User: The target is the putative sigma 54 modulation protein/ribosomal protein S30EA from Rhodothermus, and the binder is an antibody Fv.

Target sequence: MEIPEIAFEYYSENHELTDALKAKVEQRIQKLAKKHHDITGVSVAIQRVEHTHTPHAYRARVVVYHKPENVVATEVAPTVEESLLRALDSVERQVREQRRKLREQWKRP

Starting Fv: VH: QVQLVQSGAEVKKPGASVKVSCKAFGYTFNTFFIHWVRQAPGQGLEWVGWIFPKNGVTNYAQKFQGRVTMTRDTSISTAYMELSRLRSDDTAVYYCARPTDHYPALAIWGQGTMVTVSS VL: DIQMTQSPSSVSASVGDRVTIACRASESIRDDVNWYQQRPGKAPQLLIYAASSLESGVPSRFSGSGSGTDFTLTINSLQPEDFATYYCQQQYNTPLTFGGGTKLEIK

Here is the predicted structure of the unmutated complex.
């Protein structure tokens, strides 16, 4: 049987999350979910960050709804894509690390 | 004219169940989470959980796990929250809410449904 | 669960005053704080999201600041319609949690 369907929600102020970027998110998360069956949802938010003396940057917030607890990453970068991909890299790393820690706890007791 | 319209007030006895409805208007129901938040009289706000209407996936606060069930009927753009084994401290106004388009903060709220549990 | 502690629990102020409400998270939540206004008998209304971003249609006399664990909502030049209870809320992790509220009374 297939991996449970995952809820995806997307937020951006000025259409910064294109269909192409959403497809990248979903592809990455579906790949992650093959090894982490308890992922139920993902939330992605993009905000433009204002600076008084520099060009704008973008803040990407990614939440993975996952047991035993959600993982969250926030990254700031000069482009939407860079901030988003760095946030995805971070949540993927956190999900793998959470699984590693659970295996260590299981072995100990 | 995006709005959420909830069912009317309910009076229940301890041990009963209640099912509150939340009908969505003016937007694509399937694409936004619906959150449920309650407020006991004179008290603050307490998050109950969310449902994603497109596929029915839910996330409940642990406090309510085992007593709450969130469902939806996409054909009528309506979300439901059912709370079972009611106690007097479940007396509260129950709100449904939807995030903004740009951030997951809750911008669109239903009018609230008062649920009173009394013996 | 992340606790959100608001202070003061109530404040009394005059029209035209500047009012500041504080909110502290029990752990770092970066800037994932929202602020809501709730008038008596009404549903909450979003004012500020992501610590400092003003929601559309909210008067510019409202502003938010802070990051990490310490956050503030500021109302400049208080108006009669600002009589309400104000809640902070963390968006960092589920369960989503709210501060205990600050009741603002206009004198």
């Amino acid at each position: 049987m297939e991996i449970p369907e995952i809820a995806f929600e997307y937020y951006s102020e000025n259409h910064e999350l294109t269909d192409a970027l959403k497809a990248k998110v979903e592809q990455r998360i579906q790949k992650l979910a093959k090894k982490h069956h308890d992922i139920t949802g993902v939330s992605v938010a993009i905000q433009r960050v204002e600076h008084t003396h520099t060009p704008h940057a973008y803040r990407a917030r990614v939440v993975v709804y996952h047991k035993p607890e959600n993982v969250v990453a926030t990254e700031v970068a000069p482009t939407v894509e860079e901030s988003l991909l760095r946030a995805l890299d971070s949540v993927e790393r956190q999900v793998r690390e959470q699984r590693r820690k659970l295996r260590e706890q299981w072995k100990r007791p | 004219q995006v709005q959420l319209v909830q069912s009317g007030a309910e009076v229940k006895k301890p041990g009963a169940s209640v099912k509150v409805s939340c009908k969505a208007f003016g937007y694509t129901f399937n694409t936004f989470f619906i959150h449920w938040v309650r407020q006991a009289p004179g008290q603050g706000l307490e998050w109950v959980g969310w449902i994603f209407p497109k596929n029915g996936v839910t996330n409940y606060a642990q406090k309510f796990q085992g007593r709450v069930t969130m469902t939806r009927d996409t054909s009528i753009s309506t979300a439901y929250m059912e709370l079972s084994r009611l106690r007097s401290d479940d007396t509260a106004v129950y709100y449904c809410a939807r995030p903004t388009d740009h951030y997951p903060a809750l911008a669109i709220w239903g009018q609230g449904t008062m649920v009173t549990v009394s013996s | 669960d992340i606790q959100m502690t608001q202070s003061p629990s109530s404040v009394s102020a005059s029209v035209g005053d500047r009012v500041t409400i504080a909110c502290r998270a029990s752990e770092s939540i970066r800037d994932d704080v929202n602020w809501y206004q709730q008038r008596p008998g009404k549903a909450p209304q979003l004012l500020i999201y992501a610590a400092s971003s003003l929601e559309s249609g909210v008067p510019s006399r409202f502003s938010g600041s802070g990051s990490g664990t310490d956050f503030t909502l500021t109302i400049n030049s208080l108006q009669p319609e600002d009589f309400a209870t104000y809640y902070c809320q963390q968006q960092y992790n589920t369960p989503l949690t709210f501060g205990g509220g600050t009741k603002l009374e206009i004198k």

Where does the antibody sit?

Expert: It lies across the target's strands, including Ala7, Glu9, Tyr11, Thr40, Arg59, Arg61 and Tyr65, and reaches the loop residues Glu13 and Asn70. All structures and outcomes here are computational predictions, not measurements. HC and LC mark the antibody's heavy and light chains, each numbered sequentially, and residues without a chain label are the target's.

User: What does HC Phe32His do in CDR-H1?

Expert: It ranks about level with the start, which remains the running best. Neither ring makes steady contact with the target.

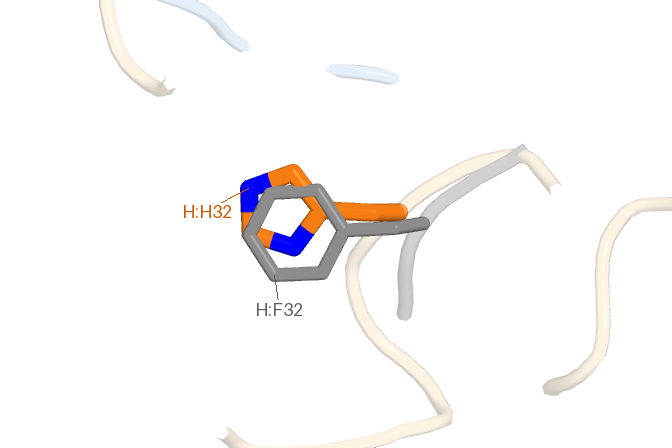
HC Phe32His is shown with the old side chain gray and the new one orange; target residues, blue in close-ups, are too distant to appear. Dashes in these pictures mark polar contacts in a single prediction; some don't hold up in repeat predictions, and the text doesn't count them.

User: What about LC Asp31Glu in CDR-L1?

Expert: This variant ranks higher and becomes the running best. Both acids form a salt bridge with target Arg59. Glutamate's extra methylene may let the charges meet more comfortably.

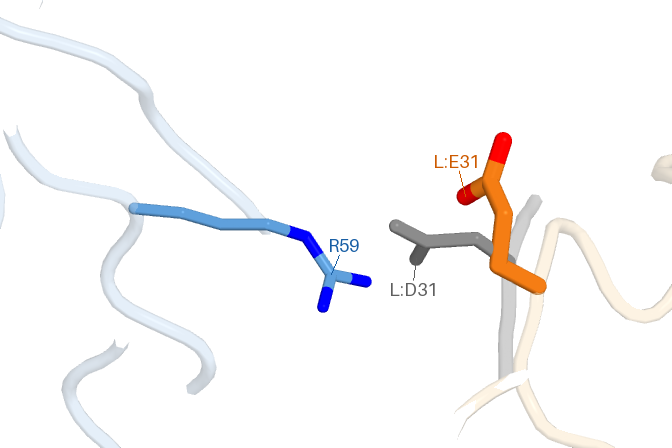
LC Asp31Glu is shown with target Arg59.

User: And HC Pro104Ala in CDR-H3?

Expert: It is expected to hurt badly and is dropped. The proline rests against target Tyr11, whereas the alanine variant cannot be placed reliably. Proline probably supplies both a surface for the aromatic ring and a constraint on the loop's shape.

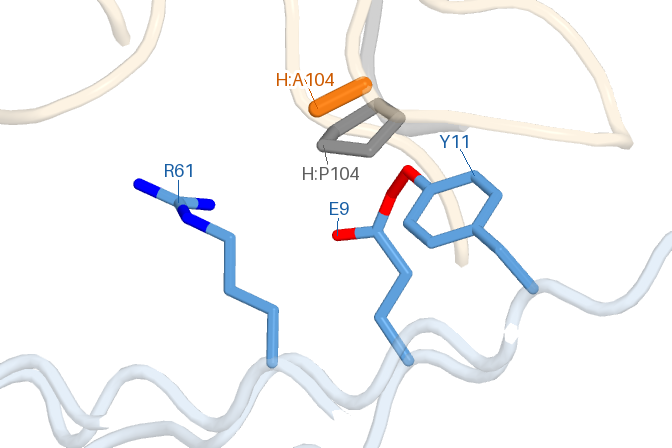
HC Pro104Ala is shown with target Glu9, Tyr11 and Arg61.

User: How does HC Thr100Trp + Tyr103Glu + Pro104Ile fare in that loop?

Expert: It ranks far lower, so the running best stands. The original threonine and tyrosine graze target Tyr11 while the proline sits against it. The variant has no dependable pose from which to read contacts. Losing the proline may be enough to explain this, but the added bulk and charge could also contribute.

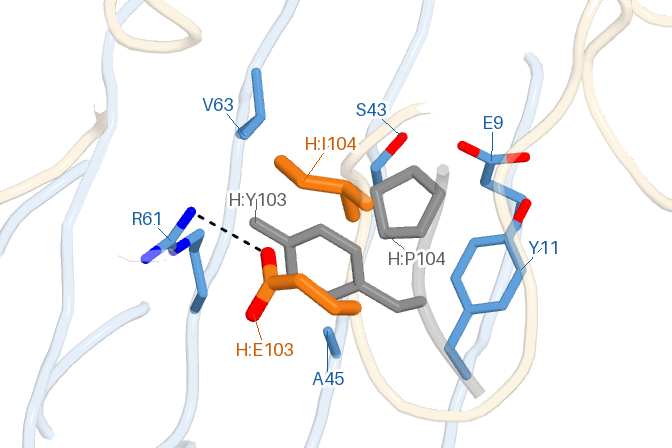
HC Pro104Ile + Tyr103Glu is shown with target Glu9, Tyr11, Ser43, Ala45, Arg61 and Val63.

User: What happens with HC Asn59Gly in CDR-H2?

Expert: The edit is expected to hurt and is not kept. Asparagine brushes target Tyr65, and glycine has no lasting contact. That small loss explains little, though glycine might also loosen the local backbone.

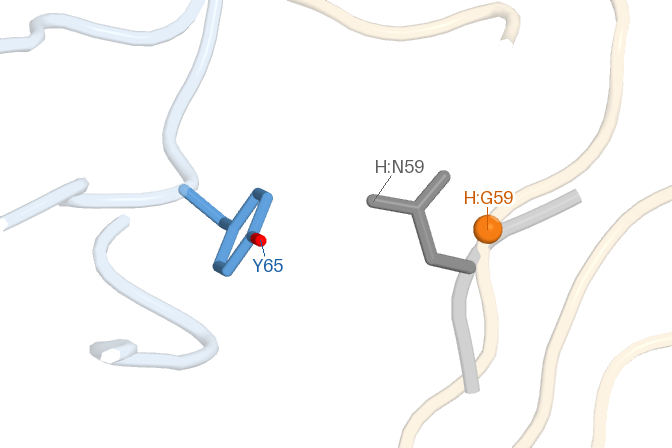
HC Asn59Gly is shown with target Tyr65.

User: What does HC Phe32His do on the present running best?

Expert: This time it ranks higher and is carried forward. Again, neither residue holds a target contact, so the contacts do not explain the gain. The background differs from the earlier attempt only by LC Asp31Glu.

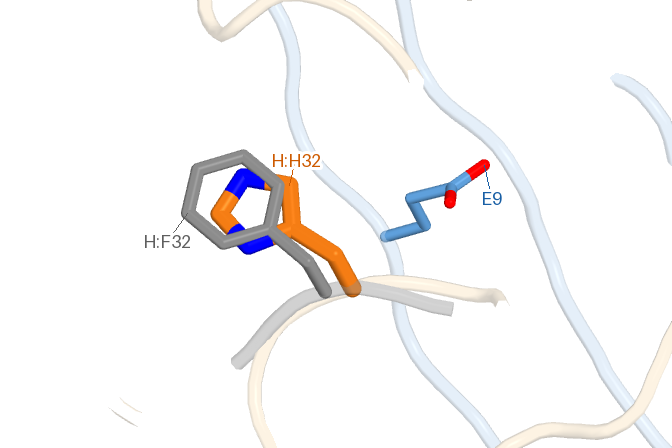
HC Phe32His is shown with target Glu9.

User: And HC Pro99Asp, at the start of CDR-H3?

Expert: That ranks much lower and is discarded. Proline lies against target Tyr11, and with aspartate the antibody's placement becomes uncertain. A charge may be poorly tolerated beside that ring and the acidic Glu9.

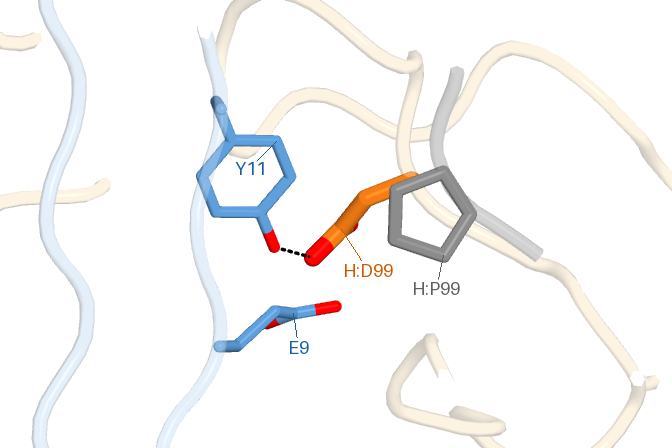
HC Pro99Asp is shown with target Glu9 and Tyr11.

User: What about HC Trp50Leu + Thr100Ser + Asp101Glu, spanning CDR-H2 and CDR-H3?

Expert: Together they are expected to help, and all three join the running best. HC Asp101 only skims target Tyr10, Tyr11 and Ser12, whereas HC Glu101 makes a backbone-to-backbone hydrogen bond with Ser12. HC Ser100 grazes Tyr11 as threonine does. Leucine gives up the tryptophan's packing against Tyr65, and HC Phe33 loses Ala7. Better seating of CDR-H3 may outweigh those losses, but no single edit can take the credit.

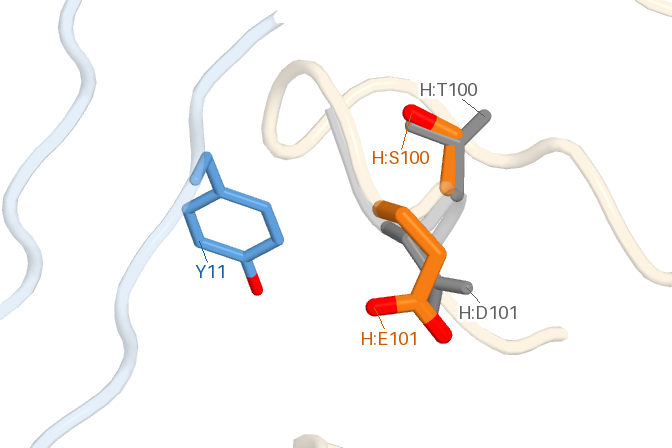
HC Asp101Glu + Thr100Ser is shown with target Tyr11.

User: How does LC Asn93Thr do in CDR-L3?

Expert: It ranks lower, so asparagine stays. A hydrogen bond to target Asn70 gives way to a glancing touch. The lost bond may play a part, as may the fit of a branched side chain in this loop.

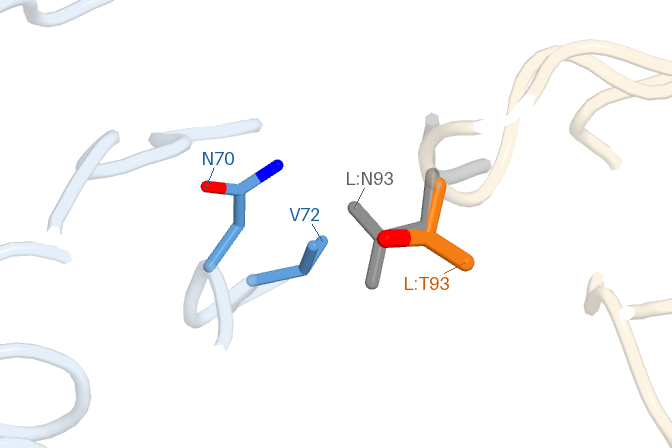
LC Asn93Thr is shown with target Asn70 and Val72.

User: And HC Lys54Thr in CDR-H2?

Expert: This edit is expected to help and is kept. Lysine hardly meets target Glu5 despite their opposite charges, while threonine nestles against both Glu5 and Ala7. A compact side chain seems to suit this edge of the site better than a long, mobile one.

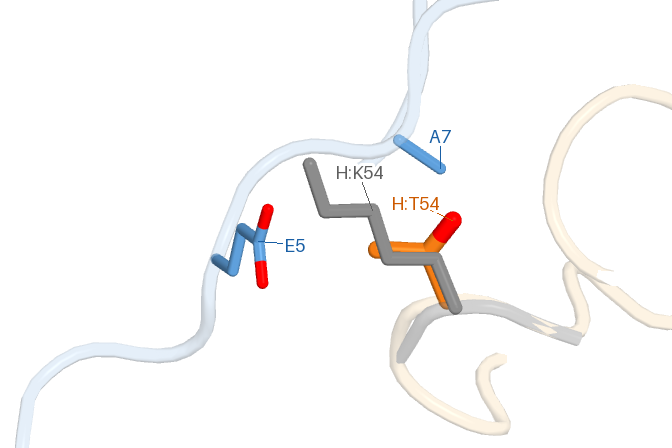
HC Lys54Thr is shown with target Glu5 and Ala7.

User: What does HC Pro99Gly do?

Expert: It ranks higher, giving a new running best. Glycine retains only a trace of proline's contact with target Tyr11, and LC Tyr92 loses a backbone hydrogen bond to Arg61. However, HC Phe33 now packs against Ala7 and Phe8, and HC Tyr103 against Ala45. Glycine may give these aromatic neighbours room to settle, without the charge that aspartate brings.

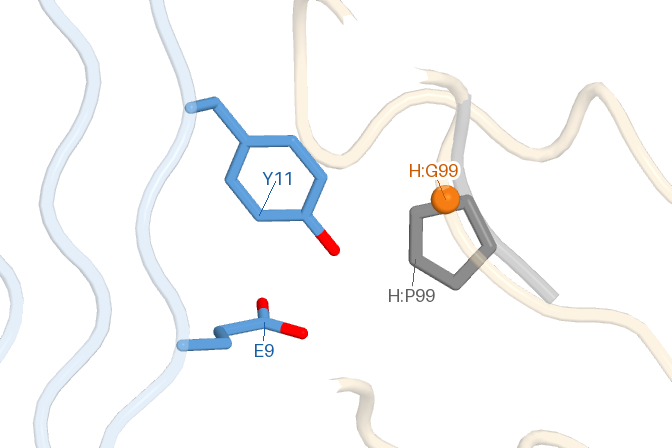
HC Pro99Gly is shown with target Glu9 and Tyr11.

User: What about HC His32Asn?

Expert: The ranking hardly moves, and histidine stays. In the running best, histidine now leans on target Tyr11, and asparagine replaces that with a hydrogen bond to the same residue. The two interactions appear to be a fair trade.

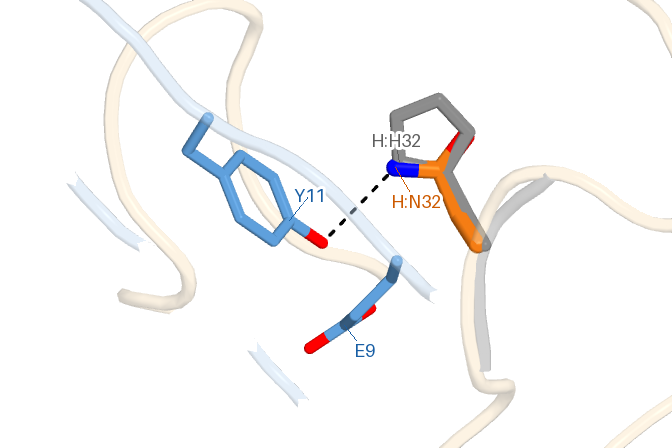
HC His32Asn is shown with target Glu9 and Tyr11.

User: How does HC Leu50Trp + LC Glu31Asp + LC Leu96Tyr fare, with two reversions and a CDR-L3 edit?

Expert: The combination ranks lower and is set aside. Tryptophan turns a faint contact with target Tyr65 into packing, and aspartate makes a salt bridge to Arg59, which glutamate by now only brushes. LC Tyr96 hydrogen-bonds to Tyr65, where leucine has no steady partner.

LC Tyr92 and LC Thr94 also gain backbone hydrogen bonds to Asn70, while LC Asn93 switches from Asn70 to Glu69. Meanwhile HC Phe33 comes away from Ala7 and Phe8. That loss may outweigh the new bonds, though the edits' separate effects are unknown.

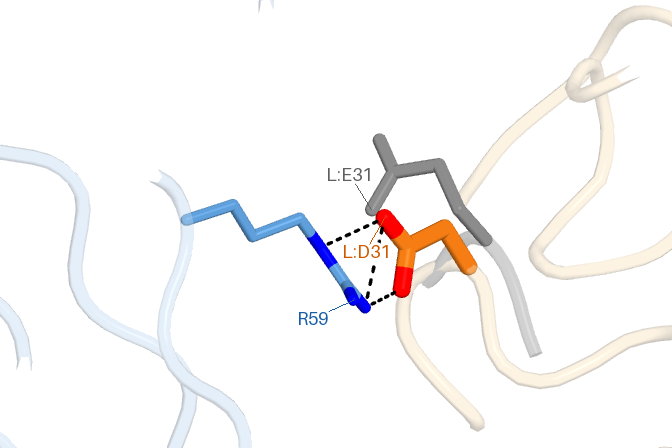
LC Glu31Asp is shown with target Arg59.

User: And LC Asn93Pro?

Expert: It comes out about even and is not adopted. Proline loses the hydrogen bond to target Asn70 and makes no stable contact instead. The bond therefore seems dispensable, and its loss alone is unlikely to explain the threonine result. Proline may compensate by stiffening the loop.

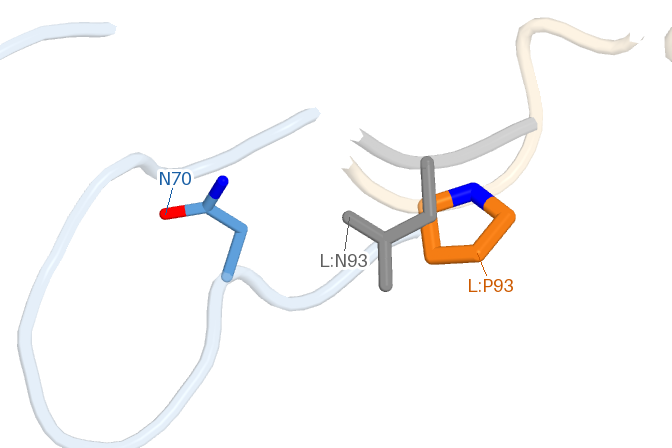
LC Asn93Pro is shown with target Asn70.

User: What happens with HC Val57Tyr + HC Ser100Tyr + LC Arg30Lys, in CDR-H2, CDR-H3 and CDR-L1?

Expert: Little change is expected, so the running best holds. HC Tyr57 lies against target Thr40 as valine does, and HC Tyr100 only skims Tyr11, like serine. LC Lys30 keeps arginine's light touch on Thr74 and also brushes Arg59.

Elsewhere, LC Asp32 gains a salt bridge to Arg59, LC Tyr92 a backbone hydrogen bond to Arg61, and LC Asn93 packing against Val72. In exchange, HC Tyr103 and LC Asp32 stop packing against Ala45 and Arg61 respectively, and LC Ser53 loses its hydrogen bond to Gln47. These shifts seem to cancel.

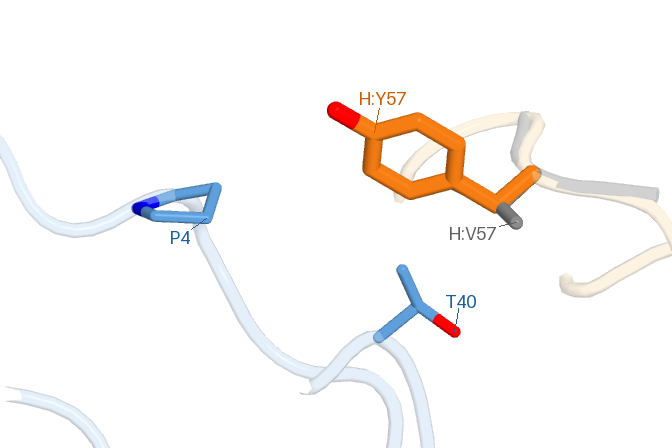
HC Val57Tyr is shown with target Pro4 and Thr40.

User: What about HC His32Lys + Val57Gln + His102Arg, one in each HC loop?

Expert: The variant ranks about the same and is not carried forward. Lysine keeps histidine's packing against target Tyr11 and adds a hydrogen bond to the Tyr10 backbone. Glutamine and arginine preserve their predecessors' contacts with Thr40 and Glu13. HC Glu101 also regains its backbone bond to Ser12, which the running best has lost. The extra bonds bring no evident benefit, perhaps because polar groups must shed water to form them.

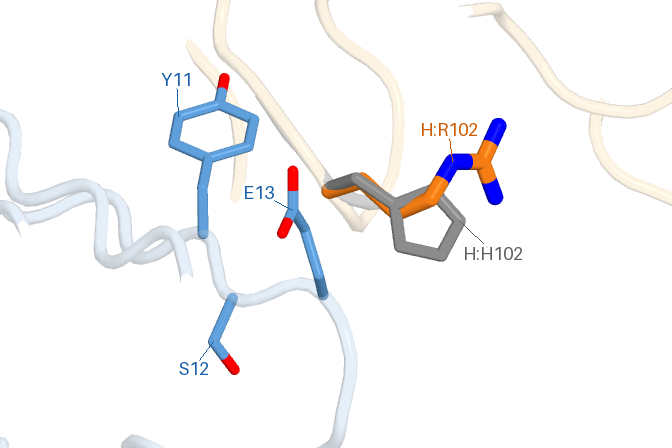
HC His102Arg is shown with target Tyr11, Ser12 and Glu13.

User: And HC Leu50Trp + HC Phe52Trp + LC Tyr92Leu, in CDR-H2 and CDR-L3?

Expert: These are expected to hurt greatly, and none is kept. HC Trp50 presses on target Tyr65, which leucine only grazes. HC Trp52 retains phenylalanine's contacts with Ala7, Gly41 and Tyr65 but trades Thr40 for Glu9. LC Leu92 sits against Val72, where tyrosine lightly touches Arg61 and Val72. HC Phe33 again loses Ala7 and Phe8, so the larger rings may crowd it, although no one edit can be blamed.

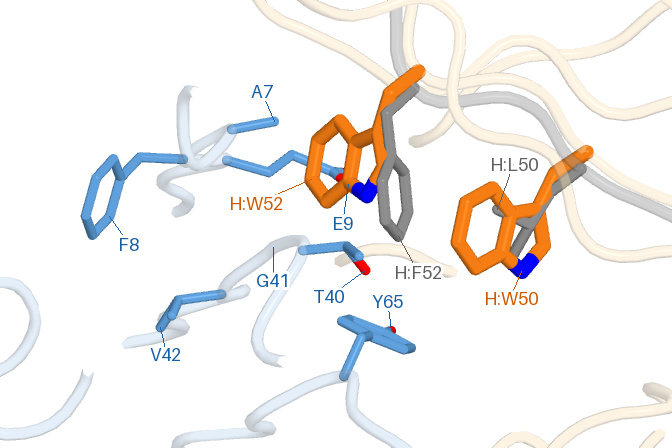
HC Phe52Trp + Leu50Trp is shown with target residues including Ala7, Phe8, Glu9, Thr40 and Tyr65.

User: What does HC Leu50Ile do?

Expert: It makes no clear difference, and leucine stays. The two are equally sized and nonpolar, and both just reach target Tyr65.

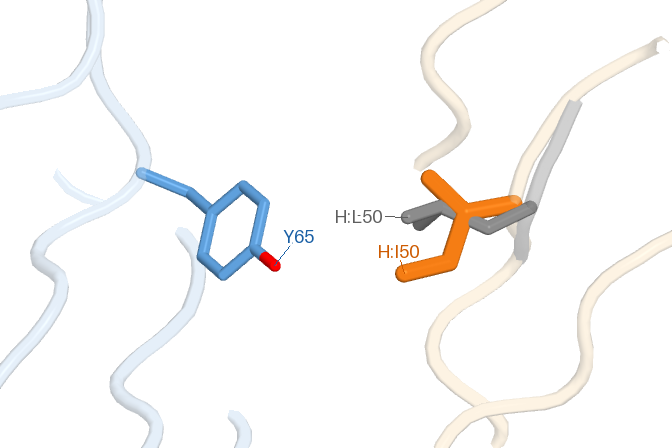
HC Leu50Ile is shown with target Tyr65.

User: Which design is best overall?

Expert: It is the one carrying HC Phe32His + Trp50Leu + Lys54Thr + Pro99Gly + Thr100Ser + Asp101Glu together with LC Asp31Glu. It ranks far higher than the start, and its interface is predicted with confidence.

Final Fv: VH: QVQLVQSGAEVKKPGASVKVSCKAFGYTFNTHFIHWVRQAPGQGLEWVGLIFPTNGVTNYAQKFQGRVTMTRDTSISTAYMELSRLRSDDTAVYYCARGSEHYPALAIWGQGTMVTVSS VL: DIQMTQSPSSVSASVGDRVTIACRASESIREDVNWYQQRPGKAPQLLIYAASSLESGVPSRFSGSGSGTDFTLTINSLQPEDFATYYCQQQYNTPLTFGGGTKLEIK

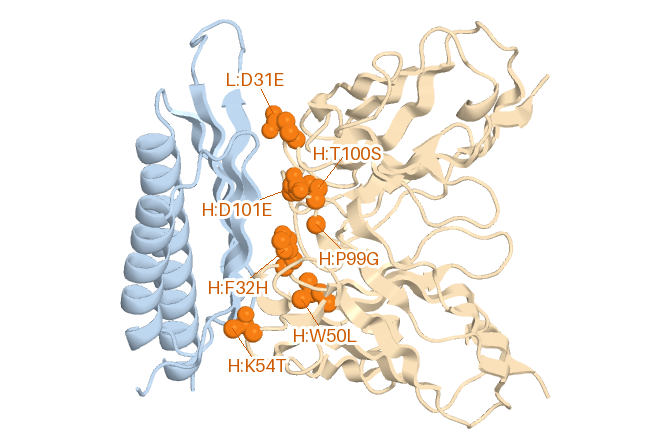
The final complex is shown with the target pale blue, the antibody pale orange and side chains that differ from the start as orange spheres.

User: What does this target want from a binder?

Expert: The predictions favor aromatic rings fitted against its strands. HC Phe33 covers Ala7, Phe8, Glu9 and Tyr65, HC Phe52 covers Ala7, Thr40, Gly41 and Tyr65, and HC Tyr103 meets Ala45 and Gln47. HC Pro104 and HC His32 rest against Tyr11. Around these, small residues are favored: glycine at HC 99, and threonine at HC 54 beside Glu5 and Ala7.

Polar partners complete the modelled interface. The acidic LC Asp32 pairs with Arg61, and hydrogen bonds join HC Asn55 to the Glu5 and Thr40 backbones, LC Tyr49 to Glu13, LC Ser53 to Gln47, and LC Asn93 and LC Thr94 to Asn70. HC 32 accepts other polar residues, HC 50 takes leucine or isoleucine, and HC 57 appears tolerant.

The predictions disfavor replacing HC Pro104, as well as aspartate at HC 99, glycine at HC 59 and threonine at LC 93. They also disfavor the combinations that return tryptophan to HC 50, with or without another at HC 52. Those variants add contacts yet rank lower, and both draw HC Phe33 away from Ala7 and Phe8.